Engineer: How does a small protein grip a surface that mixes greasy side chains, exposed backbone and charges of both signs, mostly on loops? The target is a bacterial polymerase/histidinol phosphatase N-terminal domain-containing protein.

Its sequence: MKIAADLHIHSCASPCGDDDMTPNNIAGMAAVKGLEMIAVADHNTAANLPALASCCLQYGITLVPALEVQTIEDVHILCYLPNLEAAHRLDREVYGRLPDIPNNREIFGNQWILDQQDQKIGEIEKLLLQSTQMDIEELYDLVWEMEGICVPAHINRNANGMLYSLGFMPIKPSFPSVEIYRYCAAPELDTSGYHVLYSSDAHYLWDIFERDSFIDLRENTPQALIQKLRTRK

The starting 83-residue minibinder: MKKLIYNDIDDALEYLSEKLSDEDVERVERVLRRYQRHGKVKVYIYDFENIIYIKAKLTPLGEEDDEDDQDPRNFPHMAFYKK

Modelled complex:
Amino acid sequence: MKIAADLHIHSCASPCGDDDMTPNNIAGMAAVKGLEMIAVADHNTAANLPALASCCLQYGITLVPALEVQTIEDVHILCYLPNLEAAHRLDREVYGRLPDIPNNREIFGNQWILDQQDQKIGEIEKLLLQSTQMDIEELYDLVWEMEGICVPAHINRNANGMLYSLGFMPIKPSFPSVEIYRYCAAPELDTSGYHVLYSSDAHYLWDIFERDSFIDLRENTPQALIQKLRTRK
Amino acid sequence: MKKLIYNDIDDALEYLSEKLSDEDVERVERVLRRYQRHGKVKVYIYDFENIIYIKAKLTPLGEEDDEDDQDPRNFPHMAFYKK
């Protein structure tokens, strides 16, 4: 079935995300735009996923639990997980591997934790815009064991894209899917063997996709998405 | 707090060598040199009492620096405790 989706959005937990990227605003904007599936993949955190899950349920939108993890190689990896429990387990592992260096909101922005009523209930103390002590292979294997999938994010982007940070796609792990940022120059990489994701990487509400980007899935579930992304094209 | 802007990676590394461990300077150098392969790198250093925050902006070859572009997705970030 053709599902209108946007699989890479940042909430106000990400310091680079606009403060108006609240759980209710994201879910509400996705509903106004006619999206059926979204993923909010904050930098190195899943802190707003509980509130997002509640808000998405209210709008009848499928939320795919996700994080955007920065590896020690300075590469961004989208981690899609089958449920909130798996995302929470990854969140705890990732946070424990972040250097114990506090955020500075004047430099980077706010890292807000909100409830489903968009009320601020806390802040994330460690700076989220840093590399974890996890390498790409370790992260891939951990997420795979959790029945999730890793997708290298915006591989053609100059900041933290795999082709810029490493200069190549690794043979190990063997990624079945990649994300390409369509507003940058297309990569020179032959992508015919990959599932290619295009996502908004939205940090502002107006950047969330319109109902004109679709993914073909067996059903509208996180598990169906993960199964598709695990299978080489 | 002291904010410095360097258009030359070597100048930024020289400043950081007085503040950070050799290991941390080596990590900064690796990151900046990787991005330098793809264009010009402008380095922003925020020097606090115990912590240094670093942002790097890549301007791809053949493009002009858009000083108004502050999109954080275009800046690799690093932070370190001082030695």

Analyst: It has to match each patch in shape and chemistry. All the structures and outcomes here are computed rather than measured.

Engineer: Is the binder mutation H38W, in helix 2, harmful or helpful?

Analyst: Neither, the prediction suggests. Histidine and tryptophan both rest against target Y164, and the larger ring finds no new partner. H38 stays.

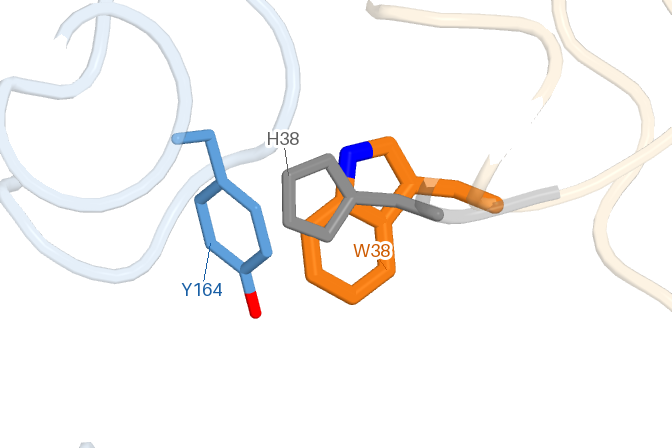
H38W beside target Y164, with the old side chain gray, the new one orange and the target blue. Only one of the repeated predictions is pictured each time, with dashes for its possible hydrogen bonds; the text counts only contacts that most of the models share.

Engineer: What would you expect Y53I, in strand 3, to do to binding?

Analyst: Weaken it greatly, by prediction. Y53 hydrogen-bonds to the backbone of target P102 and nestles among N104, I107, F108 and L127. With isoleucine, the binder cannot be placed reliably. Presumably a short, branched side chain replaces neither the ring nor its hydroxyl. Y53 stays.

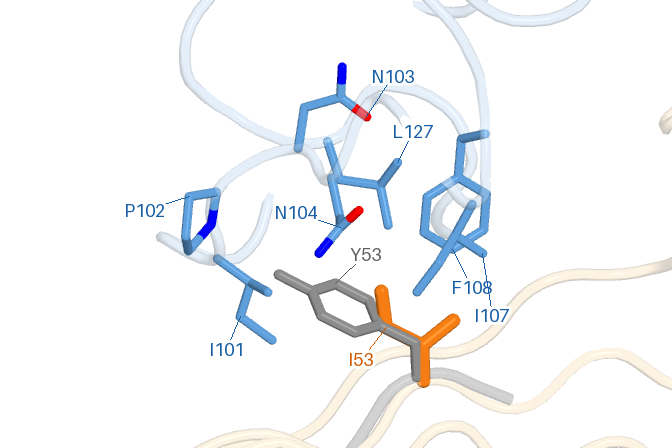
Y53I laid onto the earlier design's pose, with target P102, N104, I107, F108 and L127.

Engineer: If the working design acquires H77F in strand 4, which way does binding move?

Analyst: Probably nowhere; the prediction stays flat. Either ring lies against target F108 and L129. Elsewhere, binder R34 trades its salt bridge with target D74 for contacts with L166, and binder R73 loses a hydrogen bond. The mutation is dropped.

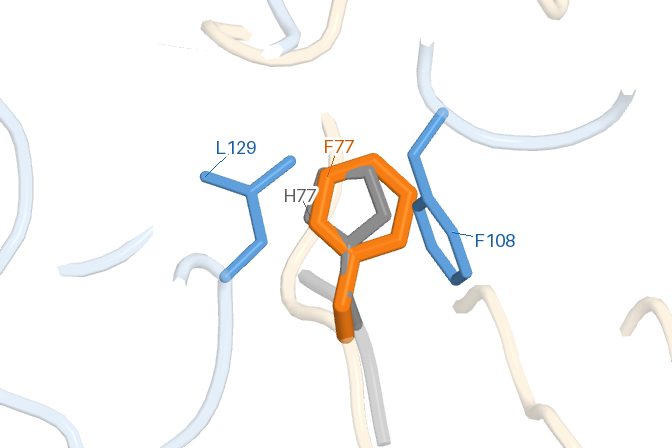
H77F with target F108 and L129.

Engineer: Does R34V, in helix 2, hurt or help?

Analyst: Neither, as modelled. Arginine pairs with target D74 and hydrogen-bonds to the S165 backbone, while valine only touches S165. Those polar links seem to add little, perhaps because water competes for them. R34 remains.

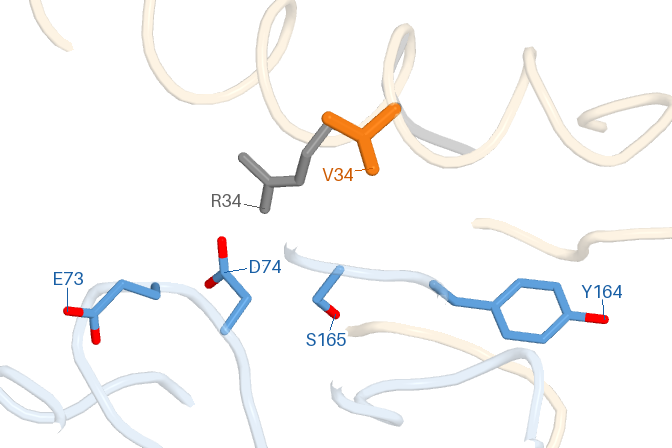
R34V with target E73, D74, Y164 and S165.

Engineer: What should P76H, in strand 4, do to binding strength?

Analyst: Strengthen it greatly, the prediction says. Proline touches target A159, whereas histidine lies against target D74 and hydrogen-bonds to N160, although binder Y35 loses its hydrogen bond to target S165. The flat ring may fill this spot better, and removing proline may also suit the strand. This becomes the working design.

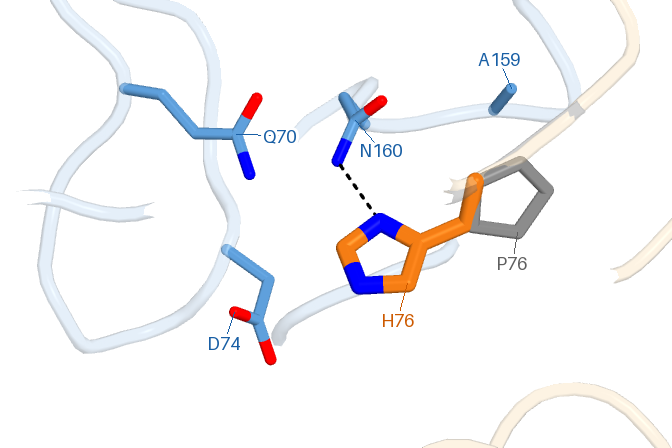
P76H with target Q70, D74, A159 and N160.

Engineer: Suppose that design takes A79I, also in strand 4. Where does binding go?

Analyst: Sharply downward, in the prediction. Alanine touches target I101, and isoleucine adds F108 and L127. But binder Y53 loses its hydrogen bond to target P102, and binder I51 and Y46 lose contact with target P102 and I107 respectively. Binder Y35 and P60 gain contacts, evidently without compensating. The extra bulk probably displaces its neighbors, so A79 stays.

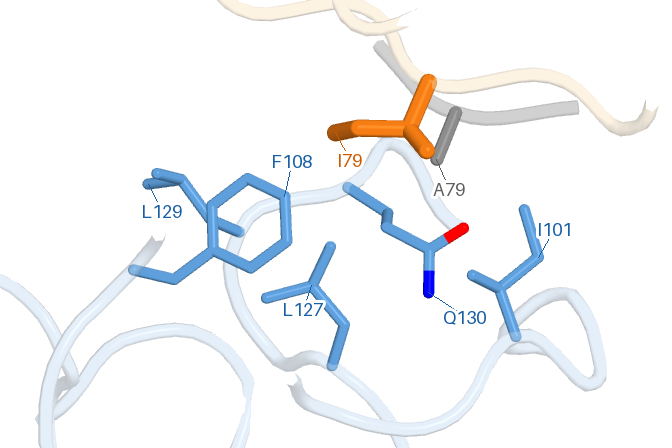
A79I with target I101, F108, L127 and L129.

Engineer: Is H76F harmful or helpful?

Analyst: Apparently neither, as computed. Phenylalanine still meets target D74 and N160 but cannot make histidine's hydrogen bond, while binder Y35 regains its bond to target S165. That suggests the ring's shape matters more than its polarity. H76 is kept.

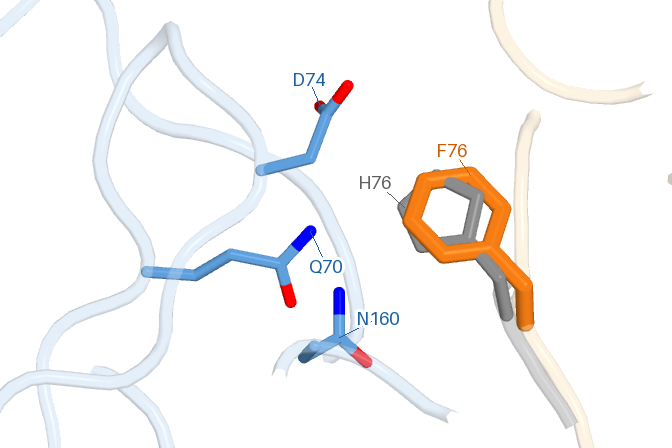
H76F with target Q70, D74 and N160.

Engineer: What do you expect from R73F, in a binder loop?

Analyst: Probably no change in predicted binding. Both side chains lie against target R157 and H203. Phenylalanine removes a positive charge near R157 but gives up the hydrogen bond to the target's D201 backbone, and binder H38, P60 and N74 pick up contacts. These effects may cancel. R73 stays.

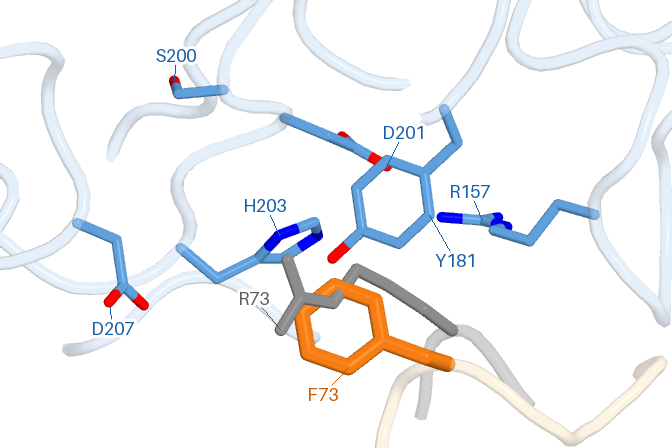
R73F with target R157, Y181, D201 and H203.

Engineer: If the same loop acquires N74I, which direction does binding take?

Analyst: Most likely neither; it is modelled as level. Asparagine only grazes target R157, N158 and A159, and isoleucine just brushes the latter two, so there seems little for a greasy side chain to bury against. It is not adopted.

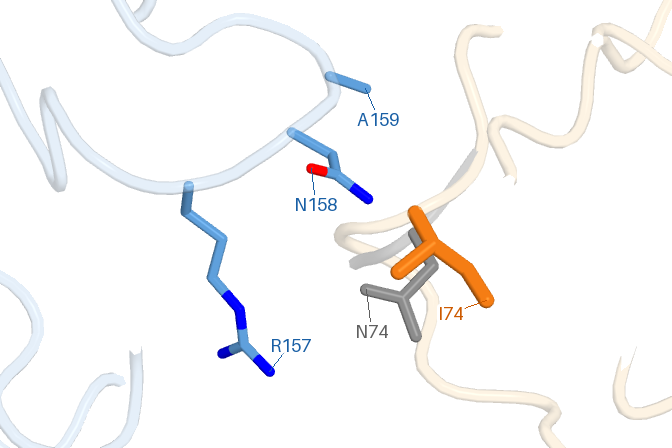
Binder N74I with target R157, N158 and A159.

Engineer: Back in helix 2, does R34Q help or harm?

Analyst: Neither, by prediction. The hydrogen bond moves from the backbone of target S165 to that of Y164, and contact with S165 persists. Binder Y35 and P60 gain contacts while K55 loses one. As in the valine round, the position looks tolerant, and R34 stays.

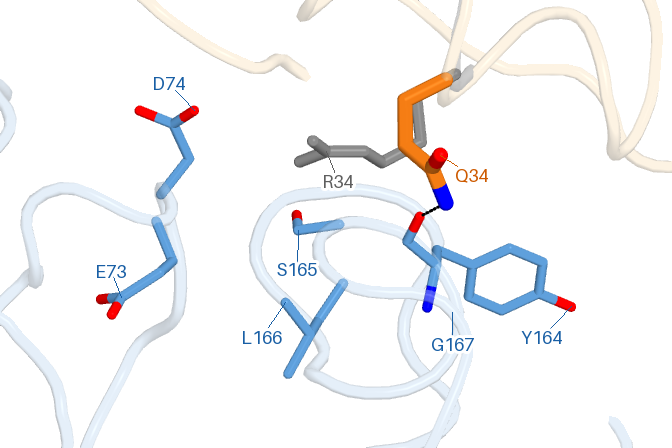
R34Q with target D74, Y164, S165 and L166.

Engineer: What would Y81F, in strand 4, do to binding?

Analyst: Probably nothing, as computed. The hydrogen bond to the backbone of target D100 goes with the hydroxyl, but the ring still covers D100 and I101, which appears sufficient. The working design keeps Y81.

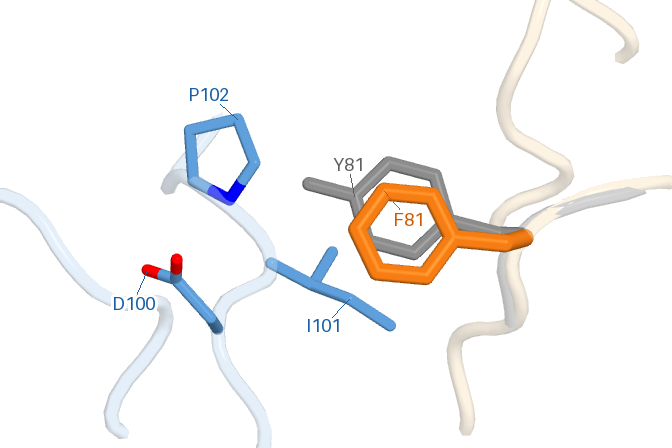
Y81F with target D100, I101 and P102.

Engineer: Say the binder loop takes N74D. Which way does binding move?

Analyst: Upward, the prediction indicates. Where asparagine hardly engages the target, aspartate forms a salt bridge with target R157. Binder Y35 also gains contact with target A159 and a hydrogen bond to S165. Since isoleucine makes no difference here, the negative charge is the likely cause. N74D joins P76H in the working design.

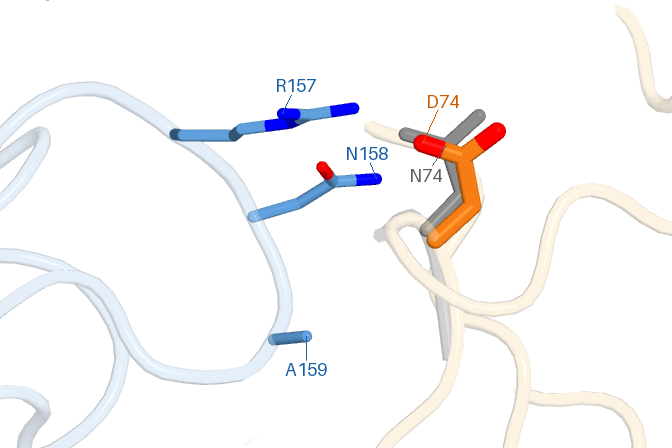
Binder N74D with target R157, N158 and A159.

Engineer: Is Y46F, in strand 2, harmful or helpful?

Analyst: Neither, in the model. Both rings lean on target I107, so the hydroxyl looks dispensable. Binder K55 loses its contact and hydrogen bond with I107 at no evident cost. Y46 is retained.

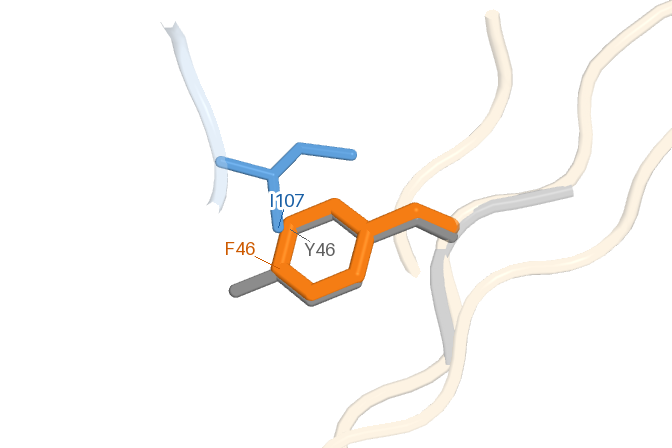
Y46F with target I107.

Engineer: What effect on binding would you expect from R73P?

Analyst: It is predicted to weaken. Proline still touches target R157 but loses arginine's contact with H203 and its hydrogen bond to D201. Phenylalanine also lacks that bond, without penalty in the earlier working design, so the likelier causes are the lost H203 contact or proline's constraint on the loop. R73 stays.

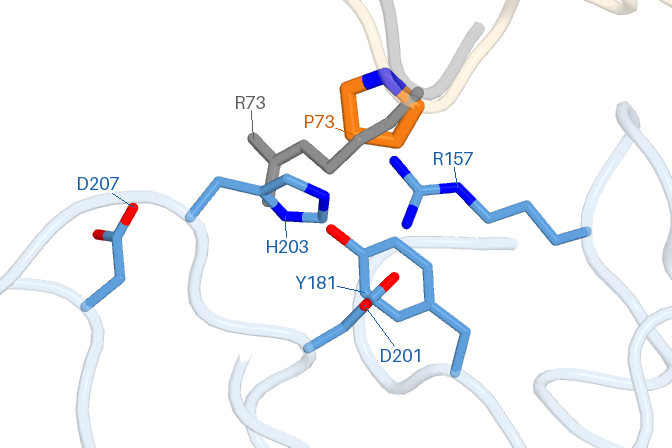
R73P with target R157, Y181, D201 and H203.

Engineer: If the working design acquires H77Y, where does binding head?

Analyst: Probably nowhere, as modelled. Tyrosine sits against target F108 and L129 just as histidine does, though binder K55 slips off F108. With the phenylalanine round, this suggests that several aromatic rings serve equally. H77 remains.

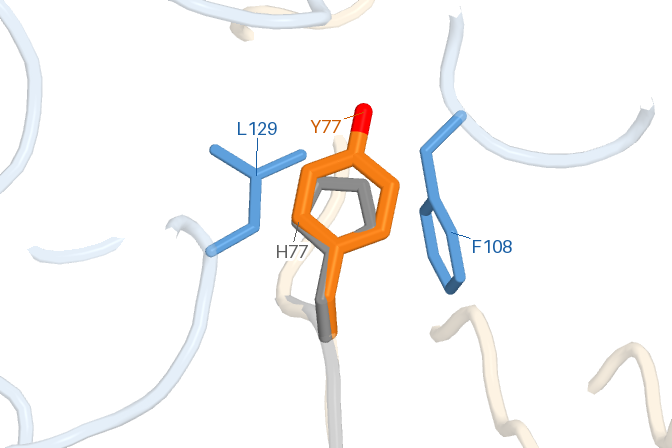
H77Y with target F108 and L129.

Engineer: With N74D now present, does H76F hurt or help?

Analyst: Again neither, by prediction. The ring keeps contact with target D74 and N160 without the hydrogen bond. Binder R27 loses its bond to the backbone of target I72, and binder K55 its hold on target I107, yet the ranking is about the same. H76 stays.

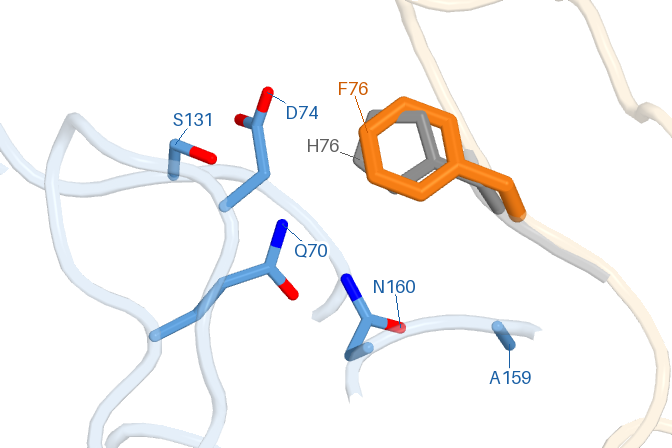
H76F with target Q70, D74, S131, A159 and N160.

Engineer: Which design ranks best overall?

Analyst: The one carrying P76H+N74D. It is predicted to bind far better than the start, and its interface is modelled with confidence.

Its sequence: MKKLIYNDIDDALEYLSEKLSDEDVERVERVLRRYQRHGKVKVYIYDFENIIYIKAKLTPLGEEDDEDDQDPRDFHHMAFYKK

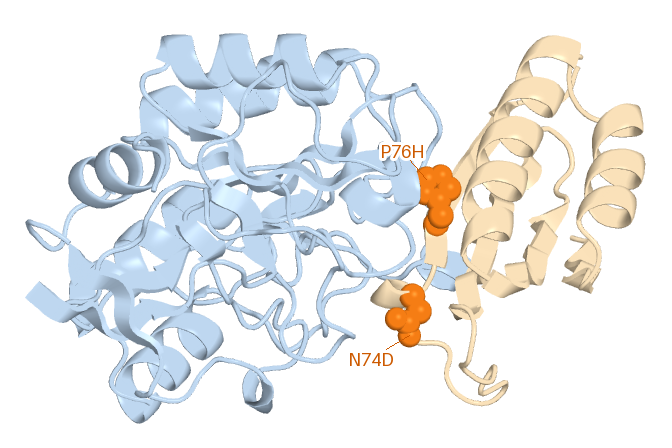
The whole final complex, with the target pale blue, the binder pale orange and the P76H+N74D side chains as orange spheres.

Engineer: So what does this target want from a binder?

Analyst: The predictions favor a close fit over the target's greasy patch of I101, I107, F108 and L127. That means tyrosine at binder position 53, reaching the target's P102 backbone, and a small side chain at binder position 79. Isoleucine is the thing to avoid at both, even at 79, where it adds contacts of its own.

They also favor a flat ring, histidine or phenylalanine, at binder position 76 against target D74 and N160, and aspartate at binder position 74 to pair with target R157. Binder position 73 does best with a side chain long enough to reach target H203. Proline fares worse at both 73 and 76.

Binder positions 38, 46, 77 and 81 accept the aromatic swaps tried, and 34 tolerates losing its charge. Binder R27 and Y35 make polar contacts whose worth is untested. Several hydrogen bonds disappear with no predicted cost, so each contact is best judged together with what happens to its neighbors.